Client: The target is a DUF2218 domain-containing protein from Corynebacterium, with this sequence: MTSSTARVSTQRPARYAKQLAEHFGRKITASWDGETGRGTLLFDAPDRPLRGEVSLVAGEGVLLMHAECESEEQQELLERVVGLHLVRFGQRDELVVRWRRTGGAEGSTWTVADLD

The starting design is a 90-residue minibinder: MARRRGEESYADEYLEEVRNAKSAEEVVRLAEFVGNLEDAVELLADSRFSVDELRAAIKALVERIGPLLSSFAEYGDEVLEQVEKARAAR

Predicted complex (target, then binder):
Amino acid sequence: MTSSTARVSTQRPARYAKQLAEHFGRKITASWDGETGRGTLLFDAPDRPLRGEVSLVAGEGVLLMHAECESEEQQELLERVVGLHLVRFGQRDELVVRWRRTGGAEGSTWTVADLD
Amino acid sequence: MARRRGEESYADEYLEEVRNAKSAEEVVRLAEFVGNLEDAVELLADSRFSVDELRAAIKALVERIGPLLSSFAEYGDEVLEQVEKARAAR
């Protein structure tokens, strides 16, 4: 089991969390609860290679994301898929997604420069 | 009925850029920023490019960024059918 966390600075954390859940919810089990500011993305699509779970929490000025996978390879893929989607959705806000691995190791970082 | 009550449409953020876009490729790229079928149809239907131009641009985008990262890999044909219907209903 591997895990990583990202703290994404934004004035619209609930908006982006909801957008992620709506987007991925077409193929996976996803939810967003605006009253509690919490959501989940469960990457469980039978026809896709990605397996993992992301917890979403909208805080004051920040979107908190925690990702858990069964392997390092899955963790790298999940960080990229979720990170690039969030950066694309928040392109106007120039969102930066910097993942930190559990244990303090550096994960991947995604910015608008990684789009296109 | 109103679209989701009290919520901003994702497409609304990009309408001005779509109207000013100089290519179908730019419009399709902007439509990826919304991440769902309904908002993508709204942006593409509002654009000044033909369905054939949009289709070619969608194909190029999916080839460039891949089916894992592009929403149009899943619903590209459906979105264009709805664009045709939306434009014809005007």
């Amino acid at each position: 089991m591997t895990s990583s966390t990202a703290r994404v600075s934004t004035q619209r954390p609930a908006r982006y969390a909801k957008q992620l859940a709506e987007h991925f919810g077409r193929k996976i089990t996803a939810s967003w609860d605006g009253e509690t500011g919490r959501g989940t993305l469960l990457f469980d699509a039978p026809d896709r290679p990605l397996r993992g779970e992301v917890s979403l929490v909208a805080g004051e000025g920040v979107l908190l994301m925690h990702a858990e996978c069964e392997s390092e390879e899955q963790q790298e893929l999940l960080e990229r898929v979720v990170g690039l989607h969030l950066v694309r959705f928040g392109q106007r806000d120039e969102l930066v997604v910097r993942w930190r691995r559990t244990g303090g190791a550096e994960g991947s970082t995604w910015t608008v420069a990684d789009l296109d | 009925m109103a679209r989701r009550r009290g919520e901003e449409s994702y497409a609304d953020e990009y309408l001005e850029e779509v109207r000013n876009a100089k290519s179908a490729e730019e419009v399709v790229r902007l439509a990826e920023f919304v991440g769902n079928l309904e908002d993508a149809v709204e942006l593409l239907a509002d654009s000044r490019f033909s369905v054939d131009e949009l289709r070619a641009a969608i194909k190029a985008l999916v080839e460039r960024i891949g089916p894992l990262l592009s929403s149009f890999a899943e619903y590209g044909d459906e979105v264009l059918e709805q664009v045709e219907k939306a434009r014809a209903a005007r």

How does it sit on the target?

Consultant: All the structures and binding effects here are predicted by computation, not measured in a laboratory. The binder lies against a mostly helical, positively charged face. Its Glu13 forms salt bridges with target Arg12 and Arg15, while its Glu17, Glu32 and Glu74 pair with target Arg92, Arg88 and Arg26, respectively. Binder residues 33 to 35 make backbone hydrogen bonds with target Gln19 and His23. Binder Tyr10 rests against target Arg15 and Gln19, binder Leu69 meets target Leu84, and binder Arg64 pairs with target Asp116.

Client: What happens with F33R and L37V in the binder?

Consultant: Phe33 lies against target Arg88 and Gln91, with a backbone hydrogen bond to Gln19, and Leu37 grazes target Arg26. Predicted affinity increases, making this the running best. Arg33 keeps those contacts and adds a hydrogen bond to target Gln91, while Val37 stays peripheral. Arginine's long stem and polar tip may suit this spot, though neither mutation is tested alone.

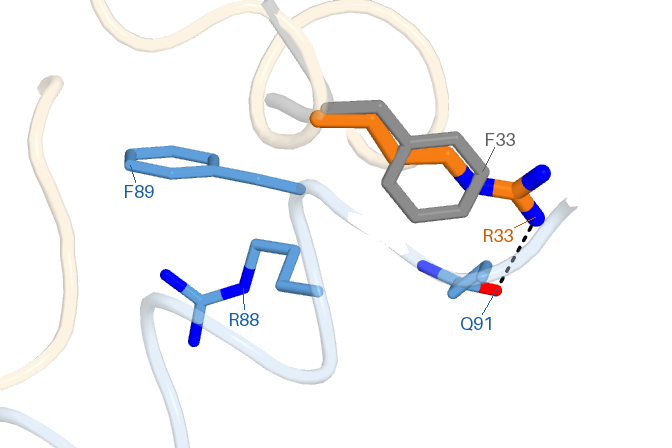
F33R beside target Arg88, Phe89 and Gln91, with the old side chain gray, the new one orange and target residues blue. Here and below, any dashes link polar atoms that lie close in one sampled model; the description keeps to bonds found in a majority of the models.

Client: What about Y14D with E17W?

Consultant: Tyr14 brushes target Phe89 and Arg92, and Glu17 forms a salt bridge with that arginine. The pair is predicted to impair binding severely. No reliable pose emerges, so any reason is tentative: tryptophan cannot replace the charge pair, and aspartate may support the binder's first helix poorly.

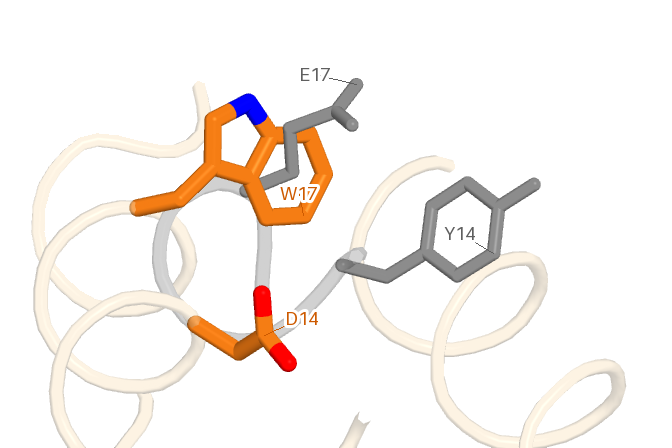
Y14D and E17W, with the old binder laid onto the new pose and no target residue near enough to draw.

Client: How do I65L and S71Q fare?

Consultant: Ile65 lightly contacts target Arg88 and Asp116, and Ser71 hydrogen-bonds to target His23. Together they are predicted to boost binding, and both join the running best. Leu65 only skims target Arg88, as Gln71 does His23. Elsewhere, binder Leu68 gains packing against target Arg48 and Val81, and binder Glu74 switches its salt bridge from target Arg26 to Arg48. The benefit may come from these neighbors settling differently.

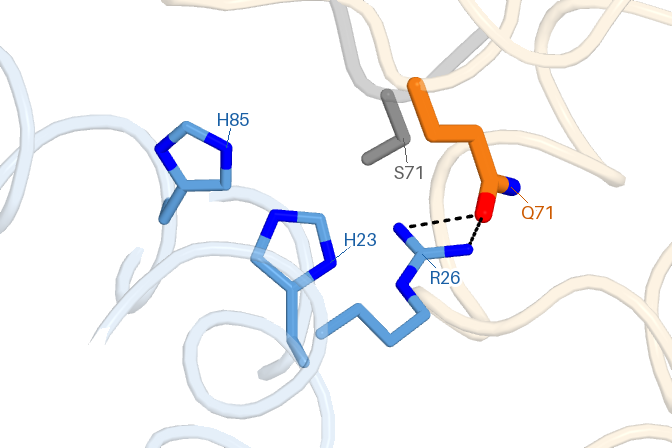
S71Q with target His23, Arg26 and His85.

Client: And G35Y with Y75D?

Consultant: Gly35 makes a backbone hydrogen bond with target His23, and Tyr75 leans on target Arg26. Predicted affinity decreases sharply, and the binder has no dependable placement. A ring may not fit where glycine approaches the target helix, but losing the Tyr75 packing could also matter.

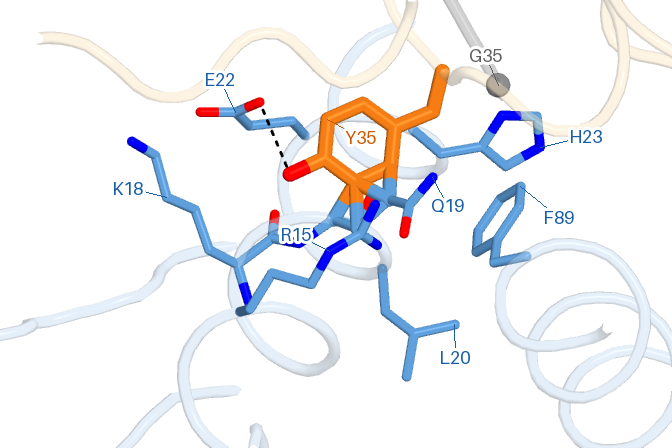
G35Y amid target residues including Gln19, Glu22 and His23.

Client: What does L69V do alone?

Consultant: Leu69 nestles against target Val81 and Leu84 and has a backbone hydrogen bond with Arg88. This mutation is expected to hurt binding badly. Of those contacts, Val69 keeps only Leu84, and binder Pro67 and Leu68 lose hold of target Arg48. Valine is probably too short to fill this hydrophobic patch and keep the loop seated.

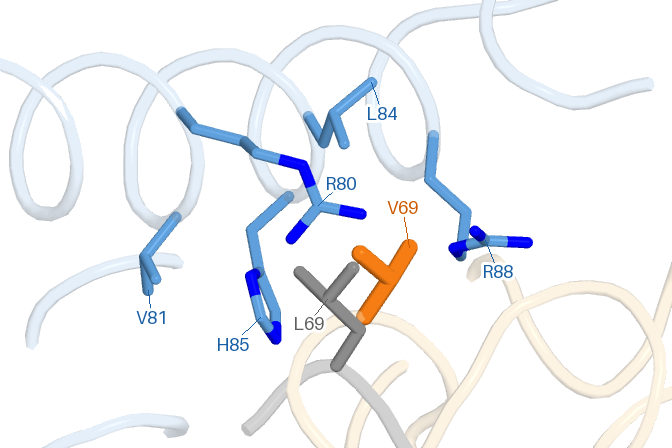
L69V with target Val81, Leu84 and Arg88.

Client: Suppose V37E is combined with L69F?

Consultant: Val37 just reaches target Arg26, while Leu69 covers target Val81 and Leu84. The combination is predicted to diminish binding. Yet Glu37 gains a salt bridge with target Arg26, and Phe69 keeps leucine's contacts while adding target Arg80 and His85. The contacts do not explain the decline.

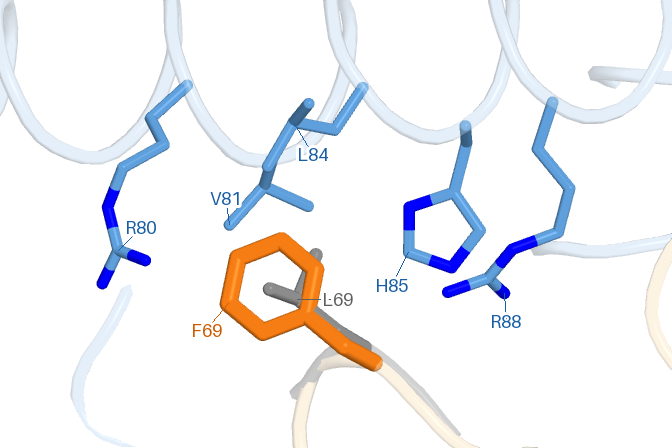
L69F with target Arg80, Val81, Leu84, His85 and Arg88.

Client: What comes of R48P and Y75W?

Consultant: The binder's own Arg48 has no lasting target contact, and its Tyr75 rests on target Arg26. There is a large decrease in predicted affinity. Pro48 stays off the interface, Trp75 hardly reaches target Arg26, and the binder's Pro67 and Leu68 lose target Arg48, with Leu68 also leaving target Leu77. Proline might distort the binder, or tryptophan might fit poorly.

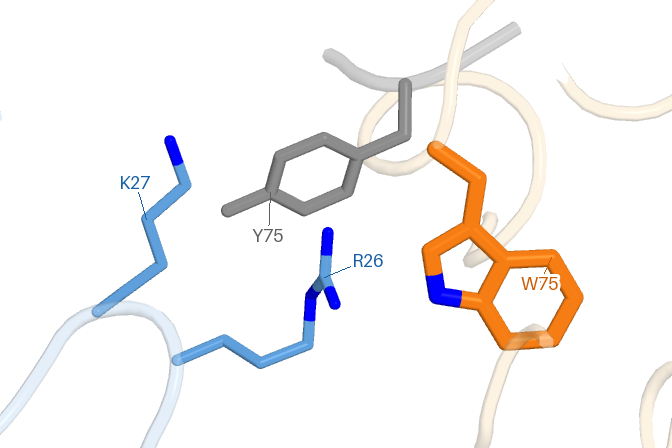
Y75W near target Arg26 and Lys27.

Client: And P67K by itself?

Consultant: Pro67 has a backbone hydrogen bond with target Arg48. Lysine here is predicted to impair binding greatly, leaving no trustworthy pose. Proline's rigidity probably shapes the loop carrying binder Leu68 and Leu69, and a positive charge near target Arg48 may add repulsion.

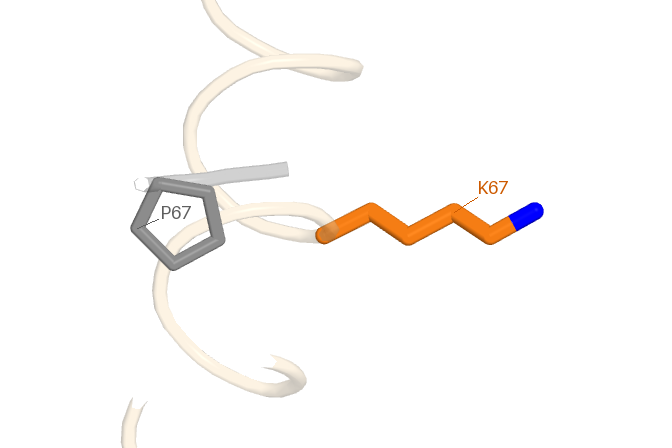
P67K, with the old binder overlaid on the new pose and no target residue close enough to show.

Client: How about Y10L with Y75M?

Consultant: Tyr10 lies along target Arg15 and Gln19 and hydrogen-bonds to Glu22, while Tyr75 contacts target Arg26. Predicted affinity decreases steeply, and the arrangement of the complex becomes uncertain. Aromatic rings often pack well against arginines, and both replacements give up a ring and a hydroxyl. Either loss could be responsible.

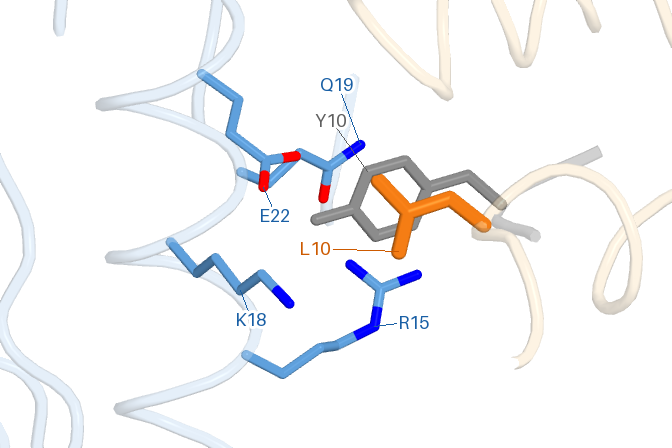
Y10L with target Arg15, Lys18, Gln19 and Glu22.

Client: What is the effect of L61R?

Consultant: Leu61 makes no consistent contact with the target. The mutation is predicted to improve binding and enters the running best. Arg61 hydrogen-bonds to the backbone of target Asp116, and binder Arg64 and Leu65 now pack against that residue. A long, positive side chain plausibly suits this acidic end of the target chain. The gain comes even though binder Glu32 loses its salt bridge with target Arg88, and binder Pro67 and Leu68 release target Arg48.

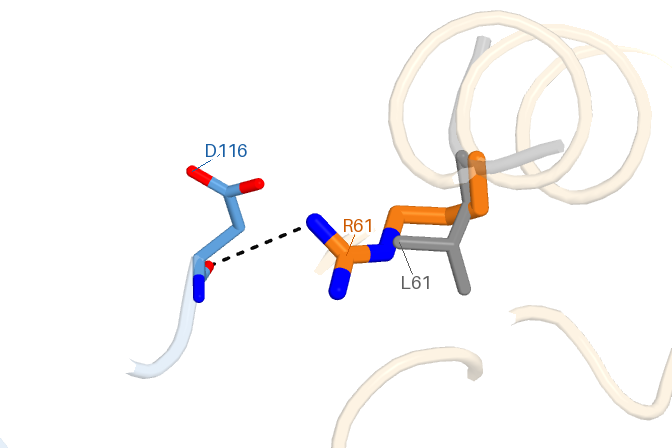
L61R with target Asp116.

Client: Where do E7R and L69M lead?

Consultant: Glu7 has no regular partner, and Leu69 still sits on target Val81 and Leu84. Predicted affinity is about the same, so the running best stands. Arg7 pairs with target Glu22, and Met69 keeps leucine's contacts and adds target His85, but binder Arg61 loses its hydrogen bond. Gains and losses may cancel, with methionine apparently an adequate hydrophobic substitute.

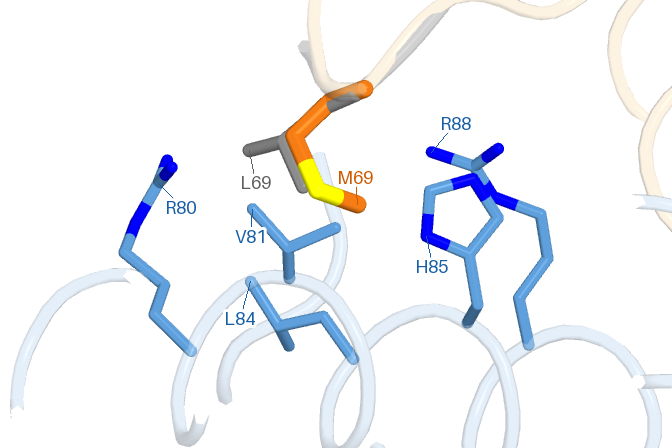
L69M with target Val81, Leu84 and His85.

Client: What about R61Y and E74Q?

Consultant: Arg61 bonds to the backbone of target Asp116, while Glu74 lies against target Lys27 and pairs with target Arg48. These mutations are expected to hurt binding substantially. Tyr61 merely brushes target Arg88, and Gln74 hydrogen-bonds to target Lys27 without the salt bridge. Other contacts reshuffle, including the loss of binder Glu78's pairing with target Arg26. Removing either charge could account for the drop.

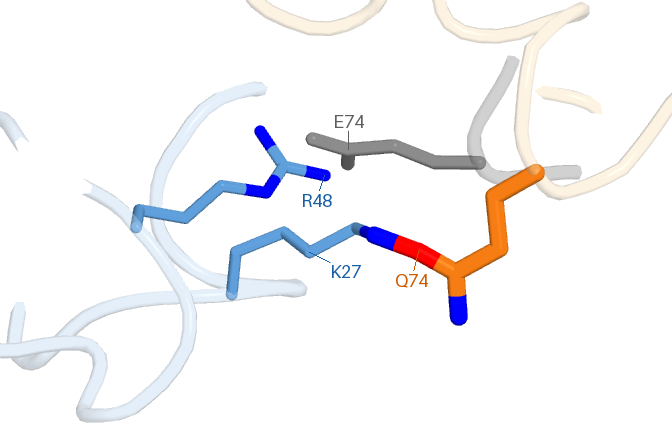
E74Q with target Lys27 and Arg48.

Client: How does V37A turn out?

Consultant: Val37 has only a glancing contact with target Arg26. Predicted binding is essentially unchanged, and valine stays. Ala37 makes no persistent contact, suggesting that the light touch contributes little.

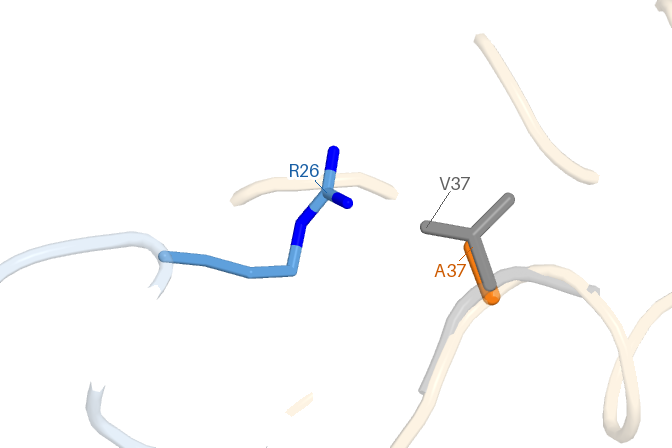
V37A near target Arg26.

Client: And E13Q together with L69H?

Consultant: Glu13 now forms salt bridges with target Arg12, Arg15 and Arg92, and Leu69 occupies the hydrophobic patch. The pair is predicted to diminish binding markedly. Gln13 has just a backbone hydrogen bond with target Arg92. His69 keeps leucine's contacts and adds a hydrogen bond to target Arg80, while binder Arg61 loses its own. Neutralizing the arginine cluster's partner is a likely cost, as is putting a polar ring on a nonpolar surface.

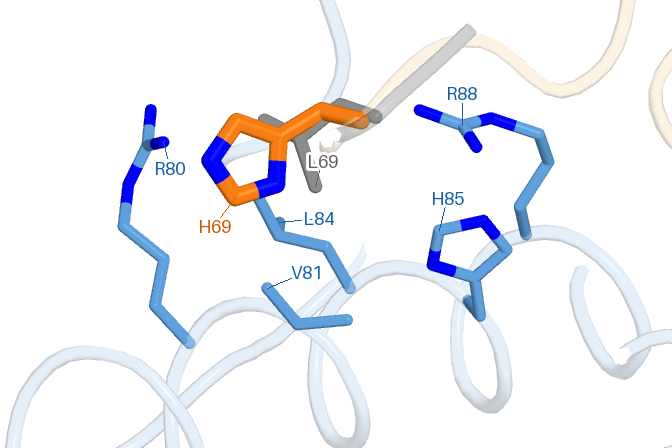
L69H with target Arg80, Val81 and Leu84.

Client: What if L69F comes with E74D?

Consultant: Leu69 contacts target Val81, Leu84 and Arg88, and Glu74 engages target Lys27 and Arg48. Predicted affinity holds roughly level, and neither mutation is kept. Phe69 adds packing with target Arg80, and Asp74 preserves both of glutamate's contacts. A shorter acid seems acceptable. So does phenylalanine, which casts suspicion on V37E in the earlier pairing, although the surrounding design differs.

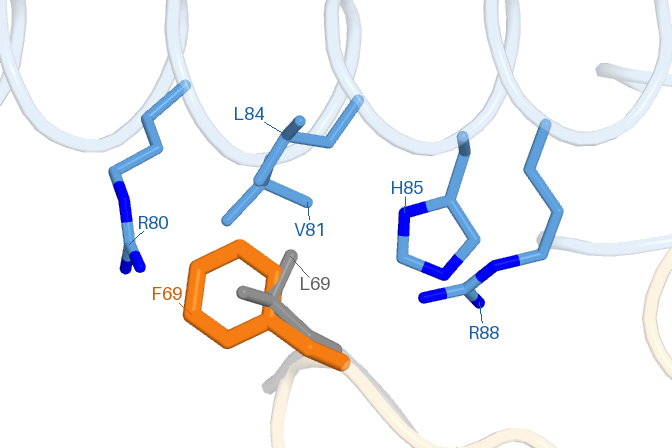
L69F beside target Arg80, Val81, Leu84 and Arg88.

Client: What do E8Y and G35L give?

Consultant: Glu8 has no stable target contact, whereas Gly35 has its backbone bond with target His23. Predicted affinity decreases greatly, with no convincing pose. As with tyrosine at position 35, crowding is a reasonable guess, though E8Y may contribute.

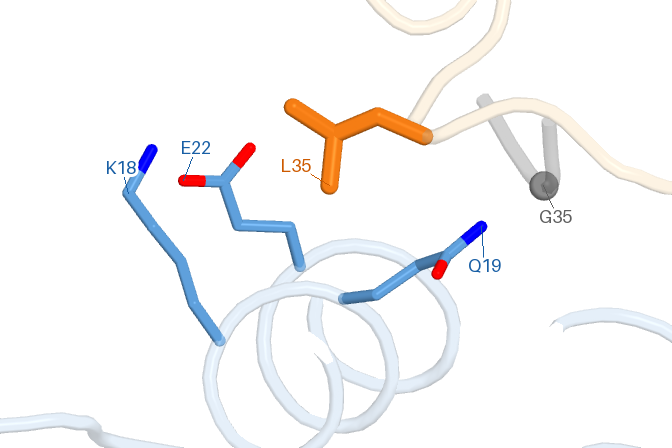
G35L, with the old binder laid onto the new pose, near target Lys18, Gln19 and Glu22.

Client: And the trial of G6W?

Consultant: Gly6 sits in a loop without a steady partner on the target. The mutation is expected to neither help nor hurt binding appreciably, and it is not carried forward. Trp6 does lie against target Lys18 and Glu22, but packing on such flexible, charged side chains may be worth little.

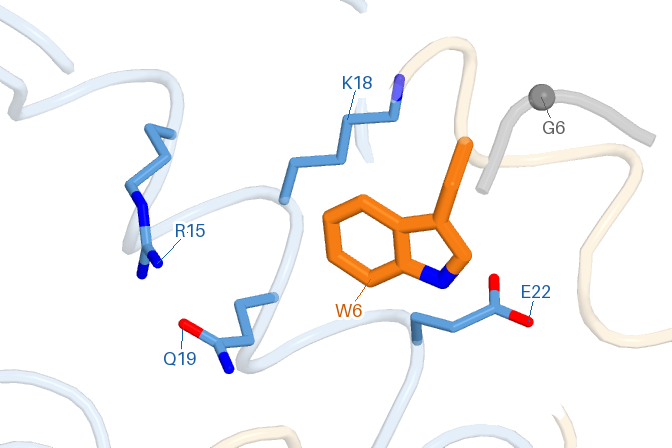
G6W, with the old binder overlaid on the new pose, beside target Arg15, Lys18, Gln19 and Glu22.

Client: What follows from R61L and E74P?

Consultant: Arg61 reaches target Asp116, and Glu74 holds target Lys27 and Arg48. This trial is predicted to impair binding heavily. The pose shifts: Leu61 has no lasting contact, Pro74 only grazes target Arg26, and binder Leu69 loses its backbone bond with target Arg88. The reversion presumably surrenders the earlier gain, while proline removes a charge and may disturb its helix.

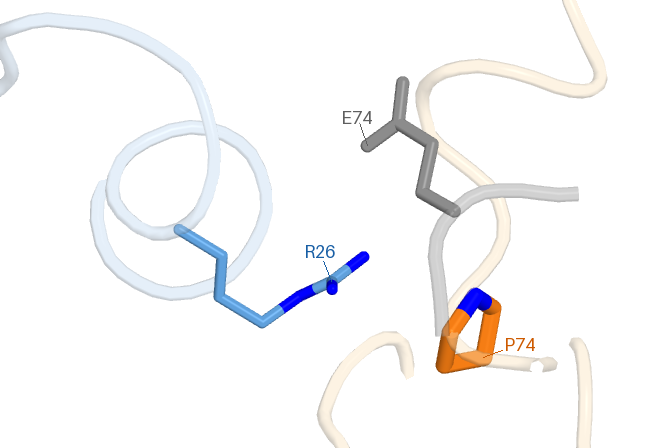
E74P near target Arg26, with the old binder laid onto the new pose.

Client: How about Y10Q with G35H?

Consultant: Tyr10 contacts target Arg15, Gln19 and Glu22, and Gly35 meets target His23. Predicted affinity decreases by a wide margin, and no pose is credible enough to interpret. Losing the aromatic ring and crowding the glycine site both fit earlier trials, but their effects cannot be separated.

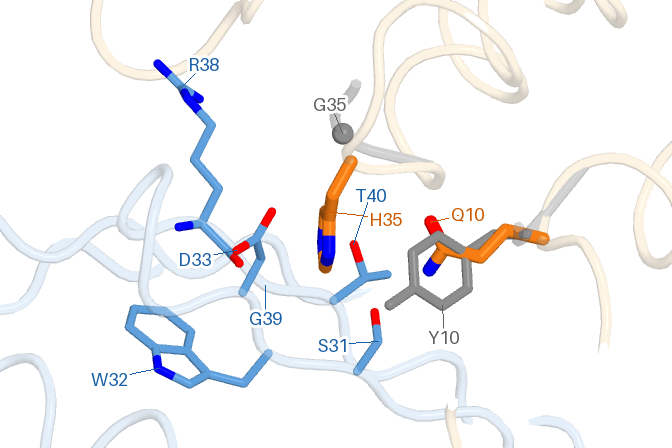
G35H and Y10Q, with the old binder overlaid on the new pose, near target residues including Trp32, Asp33 and Arg38.

Client: Which design is best overall?

Consultant: The one carrying F33R, L37V, L61R, I65L and S71Q is predicted to bind far better than the start, with a confidently modelled interface. Its sequence is: MARRRGEESYADEYLEEVRNAKSAEEVVRLAERVGNVEDAVELLADSRFSVDELRAAIKARVERLGPLLSQFAEYGDEVLEQVEKARAAR

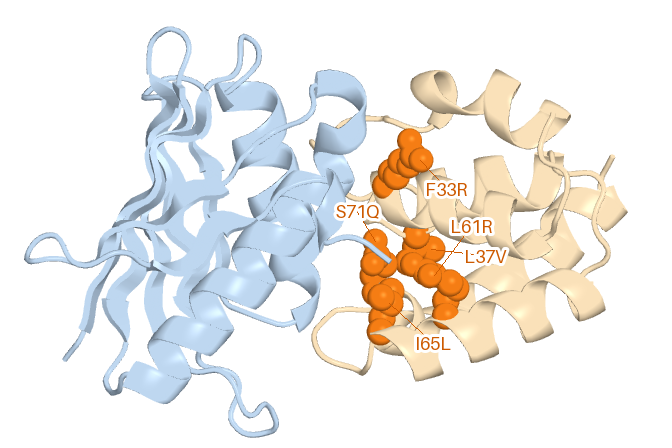
The whole final complex, with the target pale blue, the binder pale orange and side chains that differ from the start as orange spheres.

Client: So what does this target want from a binder?

Consultant: The predictions favor a hydrophobic contact surrounded by matching charges. Binder Leu68 and Leu69 together cover target Pro49, Leu77, Val81 and Leu84, probably positioned by binder Pro67. Position 69 prefers a nonpolar side chain with reach: leucine serves, and methionine or phenylalanine appears tolerated.

Around that patch, they favor acids at binder positions 13, 74 and 78, facing the target's arginine cluster, Arg48 and Arg26, respectively, and an arginine at binder position 61 for target Asp116. Binder Arg33 and Gln71 hydrogen-bond to target Gln91 and Arg88 in the final model, though each arrives with another mutation. Keeping binder Tyr10, Gly35 and Tyr75 is also favored, on the evidence of paired mutations.

The clearest things to avoid in the binder are valine at 69 and lysine at 67. The predictions also argue against bulk at 35, removing the charge at 13 or 74, and combining Y14D with E17W. Extra contacts at the edge, like those of binder Trp6, do not necessarily raise predicted affinity.